Interviewer: The target is the Chb operon repressor from Lachnospiraceae: MKRIKHVREHLVQDMEHRTNLKELALEHNLSLTQLKDGFRQIYGESPYAYLRSYKMHRAAQLLRQSDKKISEIALEMGYQNPSKFSEAFHAVIGCRPSAYRKEKK

The starting nanobody, numbered sequentially along its chain, is: QVQLVESGGGLVQAGGSLRLSCTASGRTFGFDSMAWFRQAPGKEREFLATVVLALDITYYMDSVKGRFTISRDKGKNTVYLQMDSLKPEDTAVYYCTANELRRGLTSYWGQGTQVTVSS

Here is the predicted structure of the unmutated complex.
């Protein structure tokens, strides 16, 4: 329980860089299997799926709360390819980033 | 094979309410989001609202915020769109979508349900 909460905090801490789950598990004295199972039990998702959703939630906030370019937001979320960012955003948020931004608050 | 079925559309007077529902079948888990779109005659398809399933949070476009509410049945692949204070300009075919990322984006679409708001 406690270790999985700390794993989650670490997982979402640096969204710009690629996460290695095996290394993350080791840092928290867990096997990869223990990390994945514990994360799904507590958060209902695999660590990668959870991180993707969290990134897109943060991206949606930035789209509405700032004038940052969509390409800049993609890079901040660890996406070198803007097309891959747009696909992930659509999968999680339900529409393309540009469509979401059109209705700025 | 994923199938989405919308229901709850119909004719309603301005100021009235409707509740749309959408059930995904053919799979018991795995979507990233479910969302509602609409398309009025002669207009482009318009994104309305979504629920992010992993985080259980919702997003709305300003055109419907405060009047429409998206929700889901946590035990099922079912989402709802509660539409209140309906206006004639809400007249459209309403579509449910489910979205997932595997090796790329896959979006599933329902057949749509007609909503007609009379003045």
């Amino acid at each position: 329980m406690k270790r999985i909460k700390h794993v989650r905090e670490h997982l979402v801490q640096d969204m710009e860089h690629r996460t290695n789950l095996k290394e993350l598990a080791l840092e928290h004295n867990l096997s990869l299997t223990q990390l994945k199972d514990g994360f799904r039990q507590i958060y209902g998702e695999s660590p990668y799926a959870y991180l993707r959703s969290y990134k897109m939630h943060r991206a949606a906030q930035l789209l509405r709360q700032s004038d940052k370019k969509i390409s800049e937001i993609a890079l901040e979320m660890g996406y070198q390819n803007p097309s891959k960012f747009s696909e992930a955003f659509h999968a999680v948020i339900g529409c393309r980033p540009s469509a979401y931004r059109k209705e700025k608050k | 094979q994923v199938q989405l079925v919308e229901s709850g559309g119909g004719l309603v007077q301005a100021g009235g309410s409707l509740r749309l529902s959408c059930t995904a079948s053919g799979r018991t888990f795995g979507f990233d989001s479910m969302a509602w779109f609409r398309q009025a005659p002669g207009k482009e398809r318009e994104f309305l609202a979504t629920v992010v399933l992993a985080l259980d949070i919702t997003y709305y476009m300003d055109s419907v915020k405060g009047r429409f509410t998206i929700s889901r049945d946590k035990g099922k692949n079912t989402v709802y769109l509660q539409m209140d204070s309906l206006k004639p300009e809400d007249t459209a075919v309403y579509y449910c979508t489910a979205n997932e990322l595997r090796r790329g984006l896959t979006s599933y679409w329902g057949q749509g349900t007609q909503v007609t708001v009379s003045s």

Designer: All structures here, and all verdicts on whether binding rises, falls or holds, are computed rather than measured.

Interviewer: The first trial is D32Y+T50F+A54Y+I57H. In the binder's CDR1, D32 forms a salt bridge with target R52. In CDR2, T50 hydrogen-bonds to the target's I93 backbone, while A54 and I57 touch its E45 and H57.

Designer: It ranks far worse, with no reliable pose. So many new rings may crowd the interface, but no single swap can be blamed.

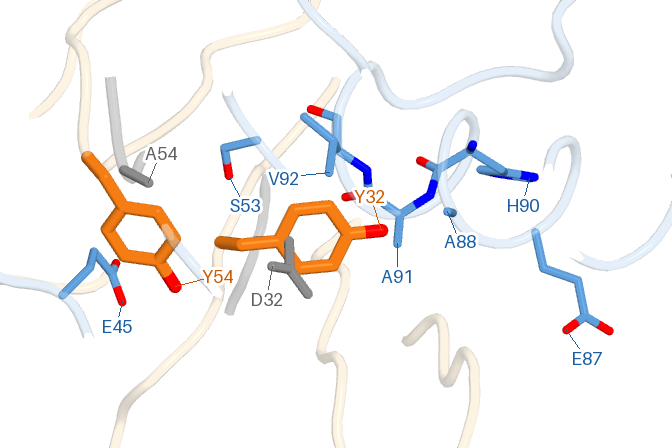
D32Y and A54Y, overlaid on the template's pose near target E45, A91 and V92, with old side chains gray, new ones orange and target residues blue. Only one of the repeated predictions is pictured each time, with dashes for its possible hydrogen bonds; the discussion ignores those that don't recur across predictions.

Interviewer: What about S33I+A54H+Y59L+N99Y? S33 hydrogen-bonds to target A91, which N99 in CDR3 also touches, A54 meets target E45, and Y59 hydrogen-bonds to target H57.

Designer: The modelled interface deteriorates sharply, leaving no convincing placement. Lost hydrogen bonds and added bulk could both contribute.

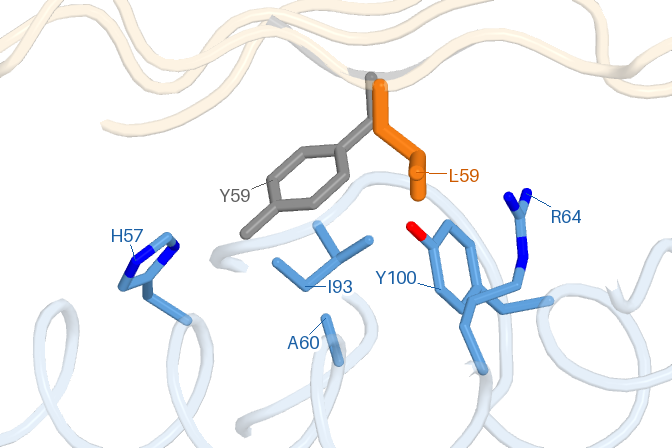
Y59L, overlaid on the template's pose near target H57, I93 and Y100.

Interviewer: Next is L55G+Y59D in CDR2. L55 lies against target Y50, S53 and H57, and Y59 against H57, A60, I93 and Y100.

Designer: The variant is predicted to bind far worse and cannot be docked with confidence. Both swaps remove surface that probably helps cover this largely aromatic patch.

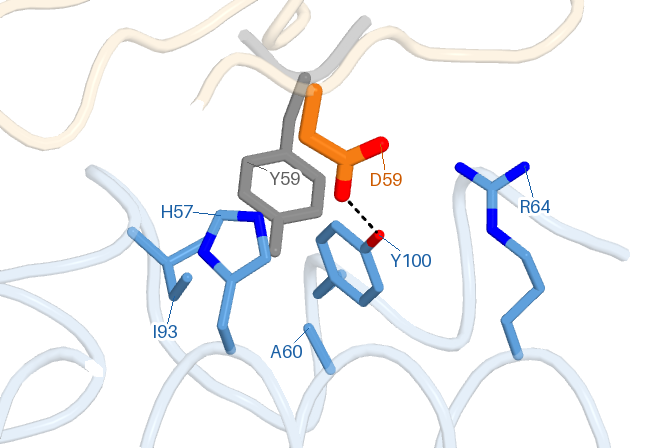
Y59D beside target H57, A60, I93 and Y100.

Interviewer: And D32L alone? Besides pairing with target R52, the aspartate rests on A91 and V92.

Designer: That ranks better and becomes the template. L32 gives up the salt bridge but stays on A91 and V92, and binder L101 now reaches A91 too. These nonpolar neighbors probably suit leucine better than a charge.

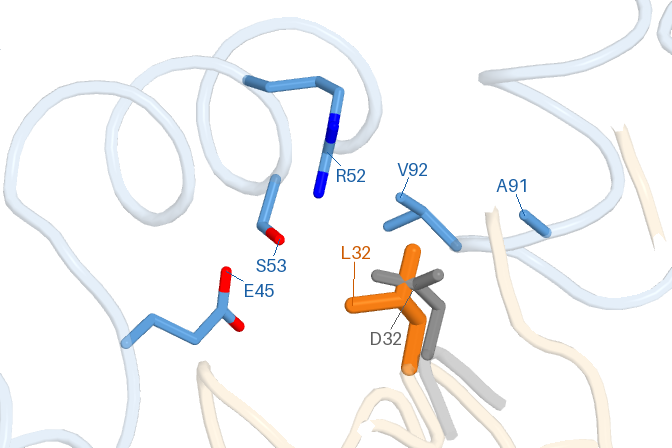
D32L near target R52, A91 and V92.

Interviewer: Then comes S33N+L105V. S33 bonds to the target's A91 backbone and touches V92, while L105 in CDR3 covers its E87, H90 and A91.

Designer: The modelled interface improves, so both swaps carry forward. N33 only grazes the target, V105 keeps E87 and A91, and binder T50 loses its hydrogen bond. However, binder N99 gains bonds to the H90 and A91 backbone, and L55 reaches target Y54. The benefit may come from those neighbors settling differently.

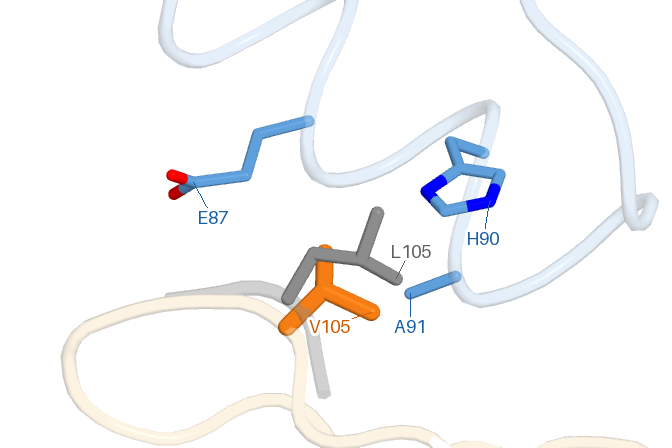
L105V beside target E87, H90 and A91.

Interviewer: What does A54N do, where alanine touches target E45?

Designer: It is predicted to destabilize the complex greatly. N54 hydrogen-bonds to target E45 and S53, and binder N33 gains backbone partners, but N99 loses its bonds and L55 leaves target Y54. The larger side chain may displace the binder, so extra hydrogen bonds need not help.

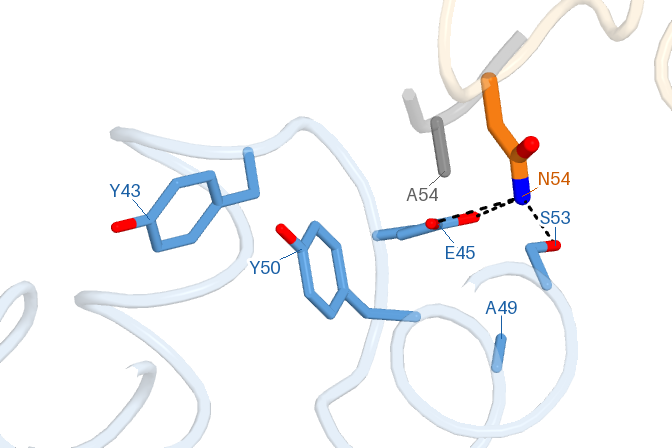
A54N among target E45, A49, Y50 and S53.

Interviewer: How about E100M in CDR3? The glutamate hardly reaches target A91.

Designer: The ranking is essentially unchanged, and the template stays. Methionine is just as marginal a contact, which suggests this side chain matters little to the interface.

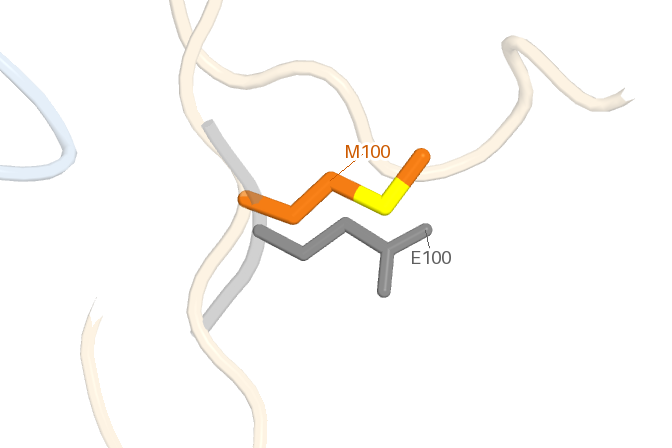
E100M, with no target residue close enough to draw.

Interviewer: Consider L55D+S107Y. L55 sits on target Y50, S53, Y54 and H57, while S107 in CDR3 merely brushes H90.

Designer: This ranks far worse and yields no dependable pose. Burying a carboxylate against those rings is probably costly, although the new tyrosine may share the blame.

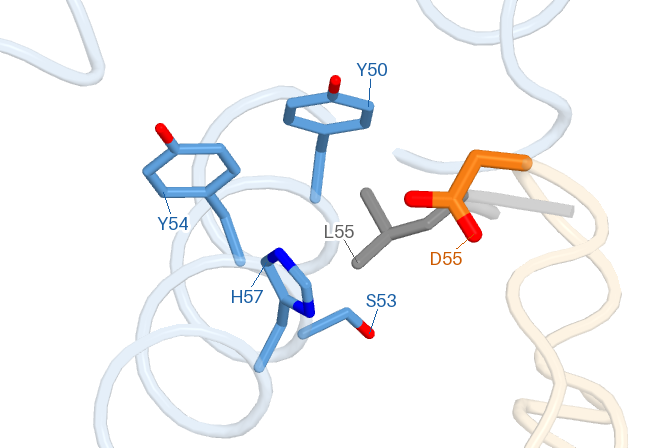
L55D, overlaid on the template's pose near target Y50, S53, Y54 and H57.

Interviewer: L32F replaces the leucine resting on target A91 and V92.

Designer: Predicted binding is worse. F32 keeps V92 but trades A91 for A49 and R52. Binder L101 loses target R52, and N99 loses its bond to A91. The ring seems too large to fit without disturbing CDR3.

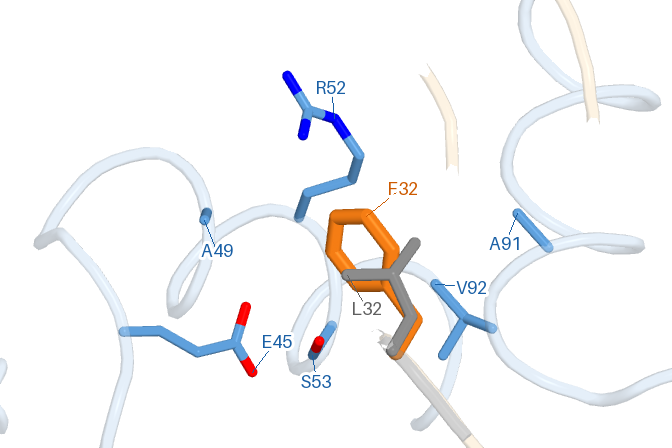
L32F near target A49, R52, A91 and V92.

Interviewer: Now F29S+I57T+Y59I+E100T. F29 in CDR1 has no lasting contact, and E100 skims target A91. I57 touches target H57, while Y59 hydrogen-bonds to it and covers A60, I93 and Y100.

Designer: Together they are predicted to stabilize the complex and become the template. T57 and I59 both touch target H57, and I59 keeps Y100, while S29 and T100 remain peripheral. Binder N33 bonds to the target's I93 backbone and framework F47 reaches I93, though N99 loses its hydrogen bonds. A closer fit around I93 may explain the gain, but no swap is isolated.

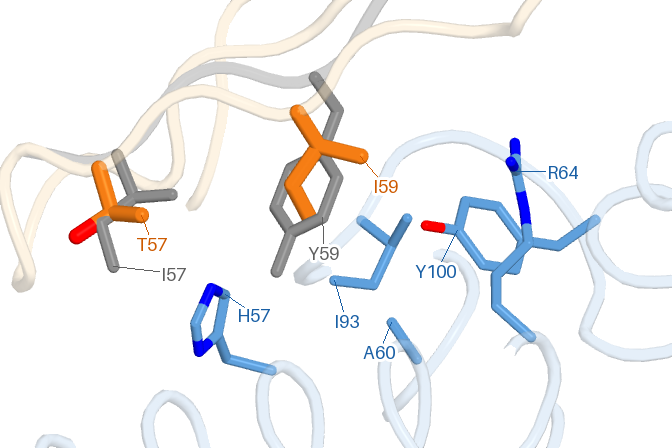
Y59I and I57T near target H57, A60, I93 and Y100.

Interviewer: What of L32N+V52P+L55Y+L101D? L32 and V52 meet target V92, L55 lies in the aromatic patch, and L101 spans target R52, E87, A88 and A91.

Designer: It ranks far worse, with no trustworthy arrangement. Polar groups replace nonpolar packing, aspartate could repel E87, and proline may distort CDR2, so the cause is unresolved.

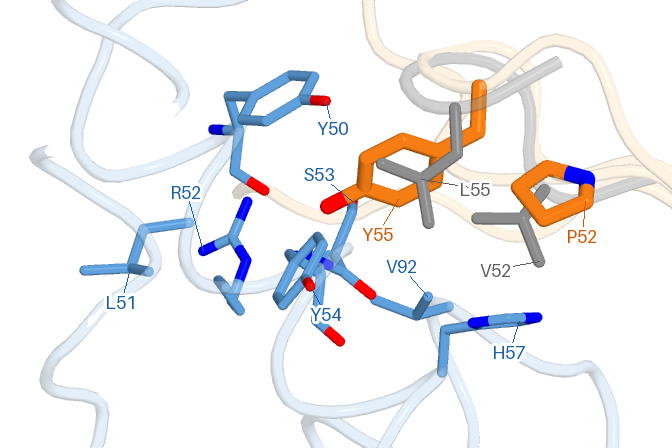
L55Y and V52P, overlaid on the template's pose near target Y50, Y54, H57 and V92.

Interviewer: L32A+I59T shortens the residues lying on target A91 and V92 and on target H57 and Y100, respectively.

Designer: The modelled interface deteriorates badly. A32 and T59 scarcely reach the target, binder T57 loses H57, and L101 loses E87. A new bond from the binder's Y60 backbone to target R64 apparently cannot offset the thinner packing.

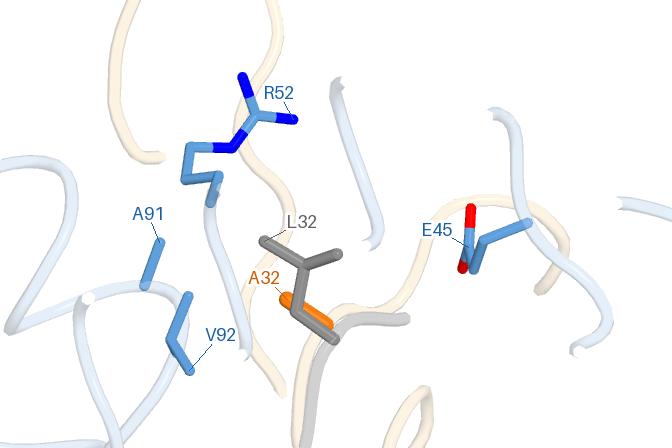
L32A near target A91 and V92.

Interviewer: And I59Y+V105P? I59 touches target H57 and Y100, and V105 now rests on H90 and A91.

Designer: That is predicted to bind much worse. Y59 regains its bond to H57, but P105 touches only E87, and binder N33 and F47 lose their I93 contacts. Earlier templates accommodate tyrosine, so proline's constraint on CDR3 is a plausible, unproven cause.

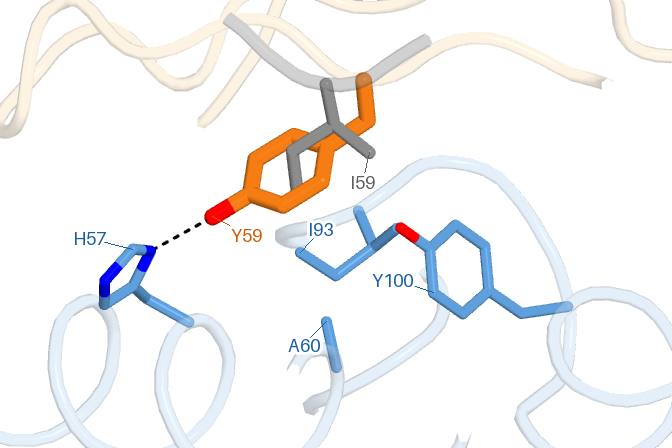
I59Y beside target H57, A60, I93 and Y100.

Interviewer: T50M changes a threonine that packs against target I93 and again bonds to its backbone.

Designer: This swap alone ranks far worse, and the pose becomes uncertain. Methionine lacks the hydroxyl and is longer, so the site probably favors a compact hydrogen-bonding side chain.

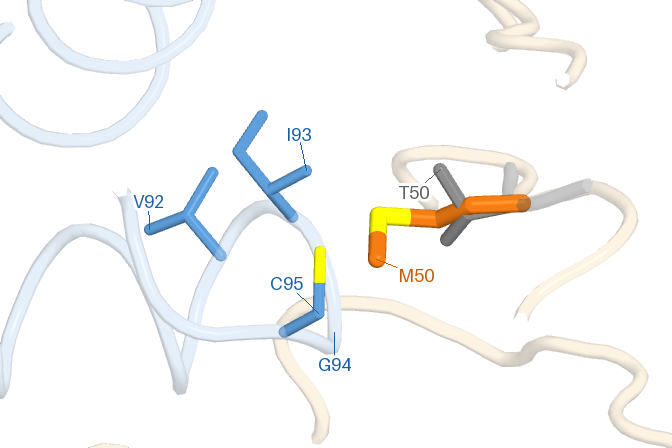
T50M, overlaid on the template's pose near target V92, I93 and G94.

Interviewer: Next, F31L+A54Y+T57D+L101I. F31 in CDR1 grazes target E45, A54 touches it, T57 meets target H57, and L101 covers target R52, E87, A88 and A91.

Designer: A large destabilization is predicted. Binder Y54 adds target A49 and S53, and D57 hydrogen-bonds to H57. Meanwhile L31 has no stable contact, I101 loses A88, and N33 loses its I93 bond. Enlarging position 54 is suspect, given A54N, but these contacts don't settle the cause.

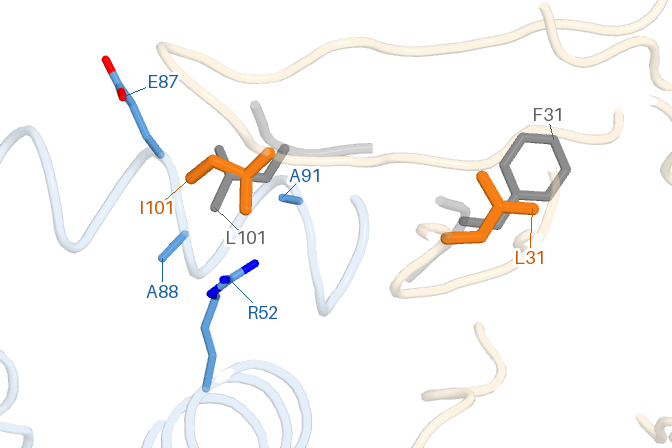
L101I and F31L, with target R52, E87, A88 and A91.

Interviewer: How does N33V+I59M fare? N33 touches target V92 and bonds to the I93 backbone, while I59 meets target H57 and Y100.

Designer: It ranks worse. V33 lies against V92, I93 and G94, but its side chain cannot hydrogen-bond. M59 trades Y100 for I93, which binder F47 no longer touches. Either change could account for the decline.

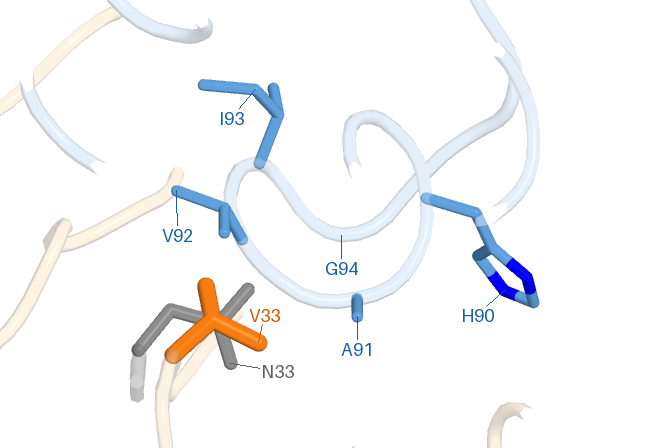
N33V beside target V92, I93 and G94.

Interviewer: What about N33Y, replacing that same asparagine at target V92 and I93?

Designer: The modelled interface deteriorates severely, and no clear pose emerges. There is probably too little room for a ring so close to the target's backbone.

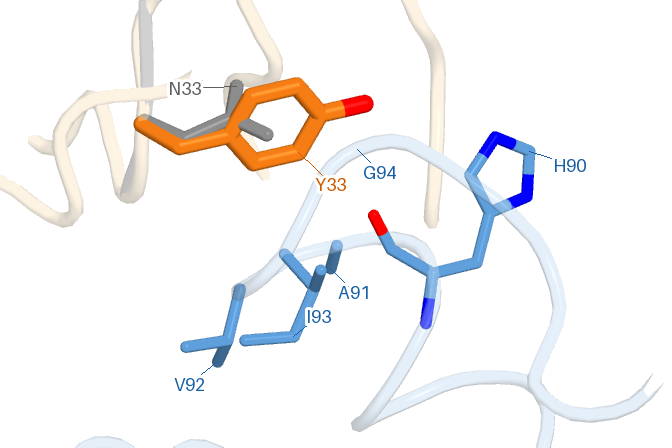
N33Y, overlaid on the template's pose near target A91, V92, I93 and G94.

Interviewer: Take T50N+V52T+I59V+N99D. In order, the old residues contact the target's I93, V92, H57 with Y100, and A91.

Designer: Predicted binding is far worse, without a credible placement. The swaps look modest, but they alter a hydrogen-bonding group, reduce nonpolar surface and add a charge, and those costs may accumulate.

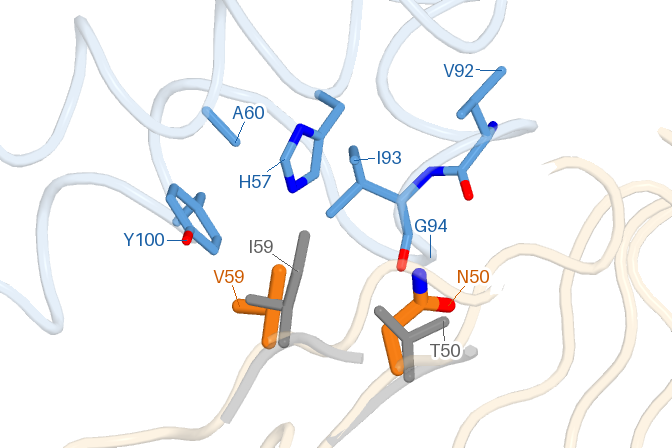
I59V and T50N, overlaid on the template's pose near target H57, I93 and Y100.

Interviewer: And N99L+V105I in CDR3? Both old residues touch target A91, and V105 also meets H90.

Designer: This ranks far worse, with no secure pose. Leucine fits at 105 in the starting design, so added size there seems an unlikely explanation. Losing the amide at 99 may matter more, though neither swap is tested alone.

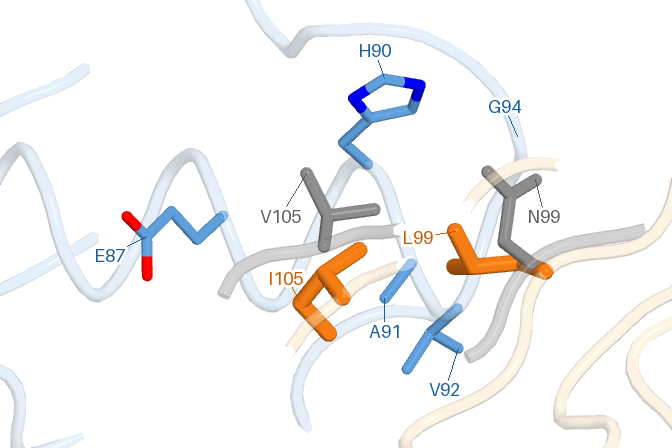
V105I and N99L, overlaid on the template's pose near target E87, H90 and A91.

Interviewer: Which design comes out best overall?

Designer: The template carrying F29S+D32L+S33N+I57T+Y59I+E100T+L105V ranks far better than the start and has a confidently predicted interface: QVQLVESGGGLVQAGGSLRLSCTASGRTSGFLNMAWFRQAPGKEREFLATVVLALDTTIYMDSVKGRFTISRDKGKNTVYLQMDSLKPEDTAVYYCTANTLRRGVTSYWGQGTQVTVSS

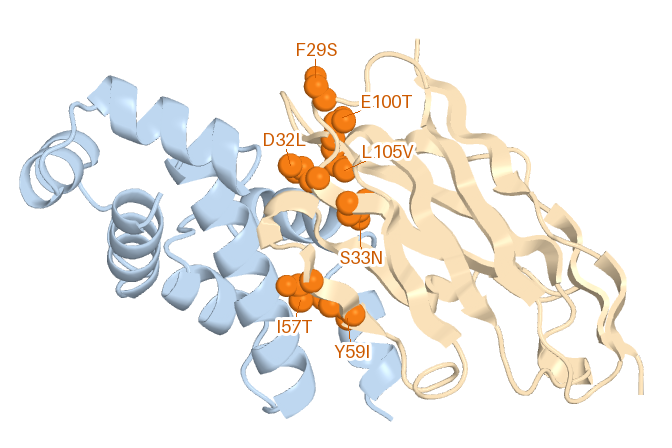
The final complex, with the target pale blue, the binder pale orange and side chains that differ from the start as orange spheres.

Interviewer: What does this target want from a binder?

Designer: The predictions favor close nonpolar packing on the target's stretch from A91 to C95, supplied by binder L32, F47, V52, L101 and V105. At 32, leucine is preferred to aspartate or phenylalanine. Compact polar residues, N33 and T50, bond to the target's I93 backbone, and N99 sits beside A91. On the target's aromatic patch, binder L55 covers Y50, Y54 and H57, while I59 bridges H57 and Y100. Position 54 is best left as alanine, whereas 100 appears tolerant.

The predictions argue against rings at 32 and 33, a long side chain at 50 and enlargement at 54. With less certainty, because those swaps come in combinations, they also disfavor charges or tiny residues at 55 and 59, and prolines in the contacting loops.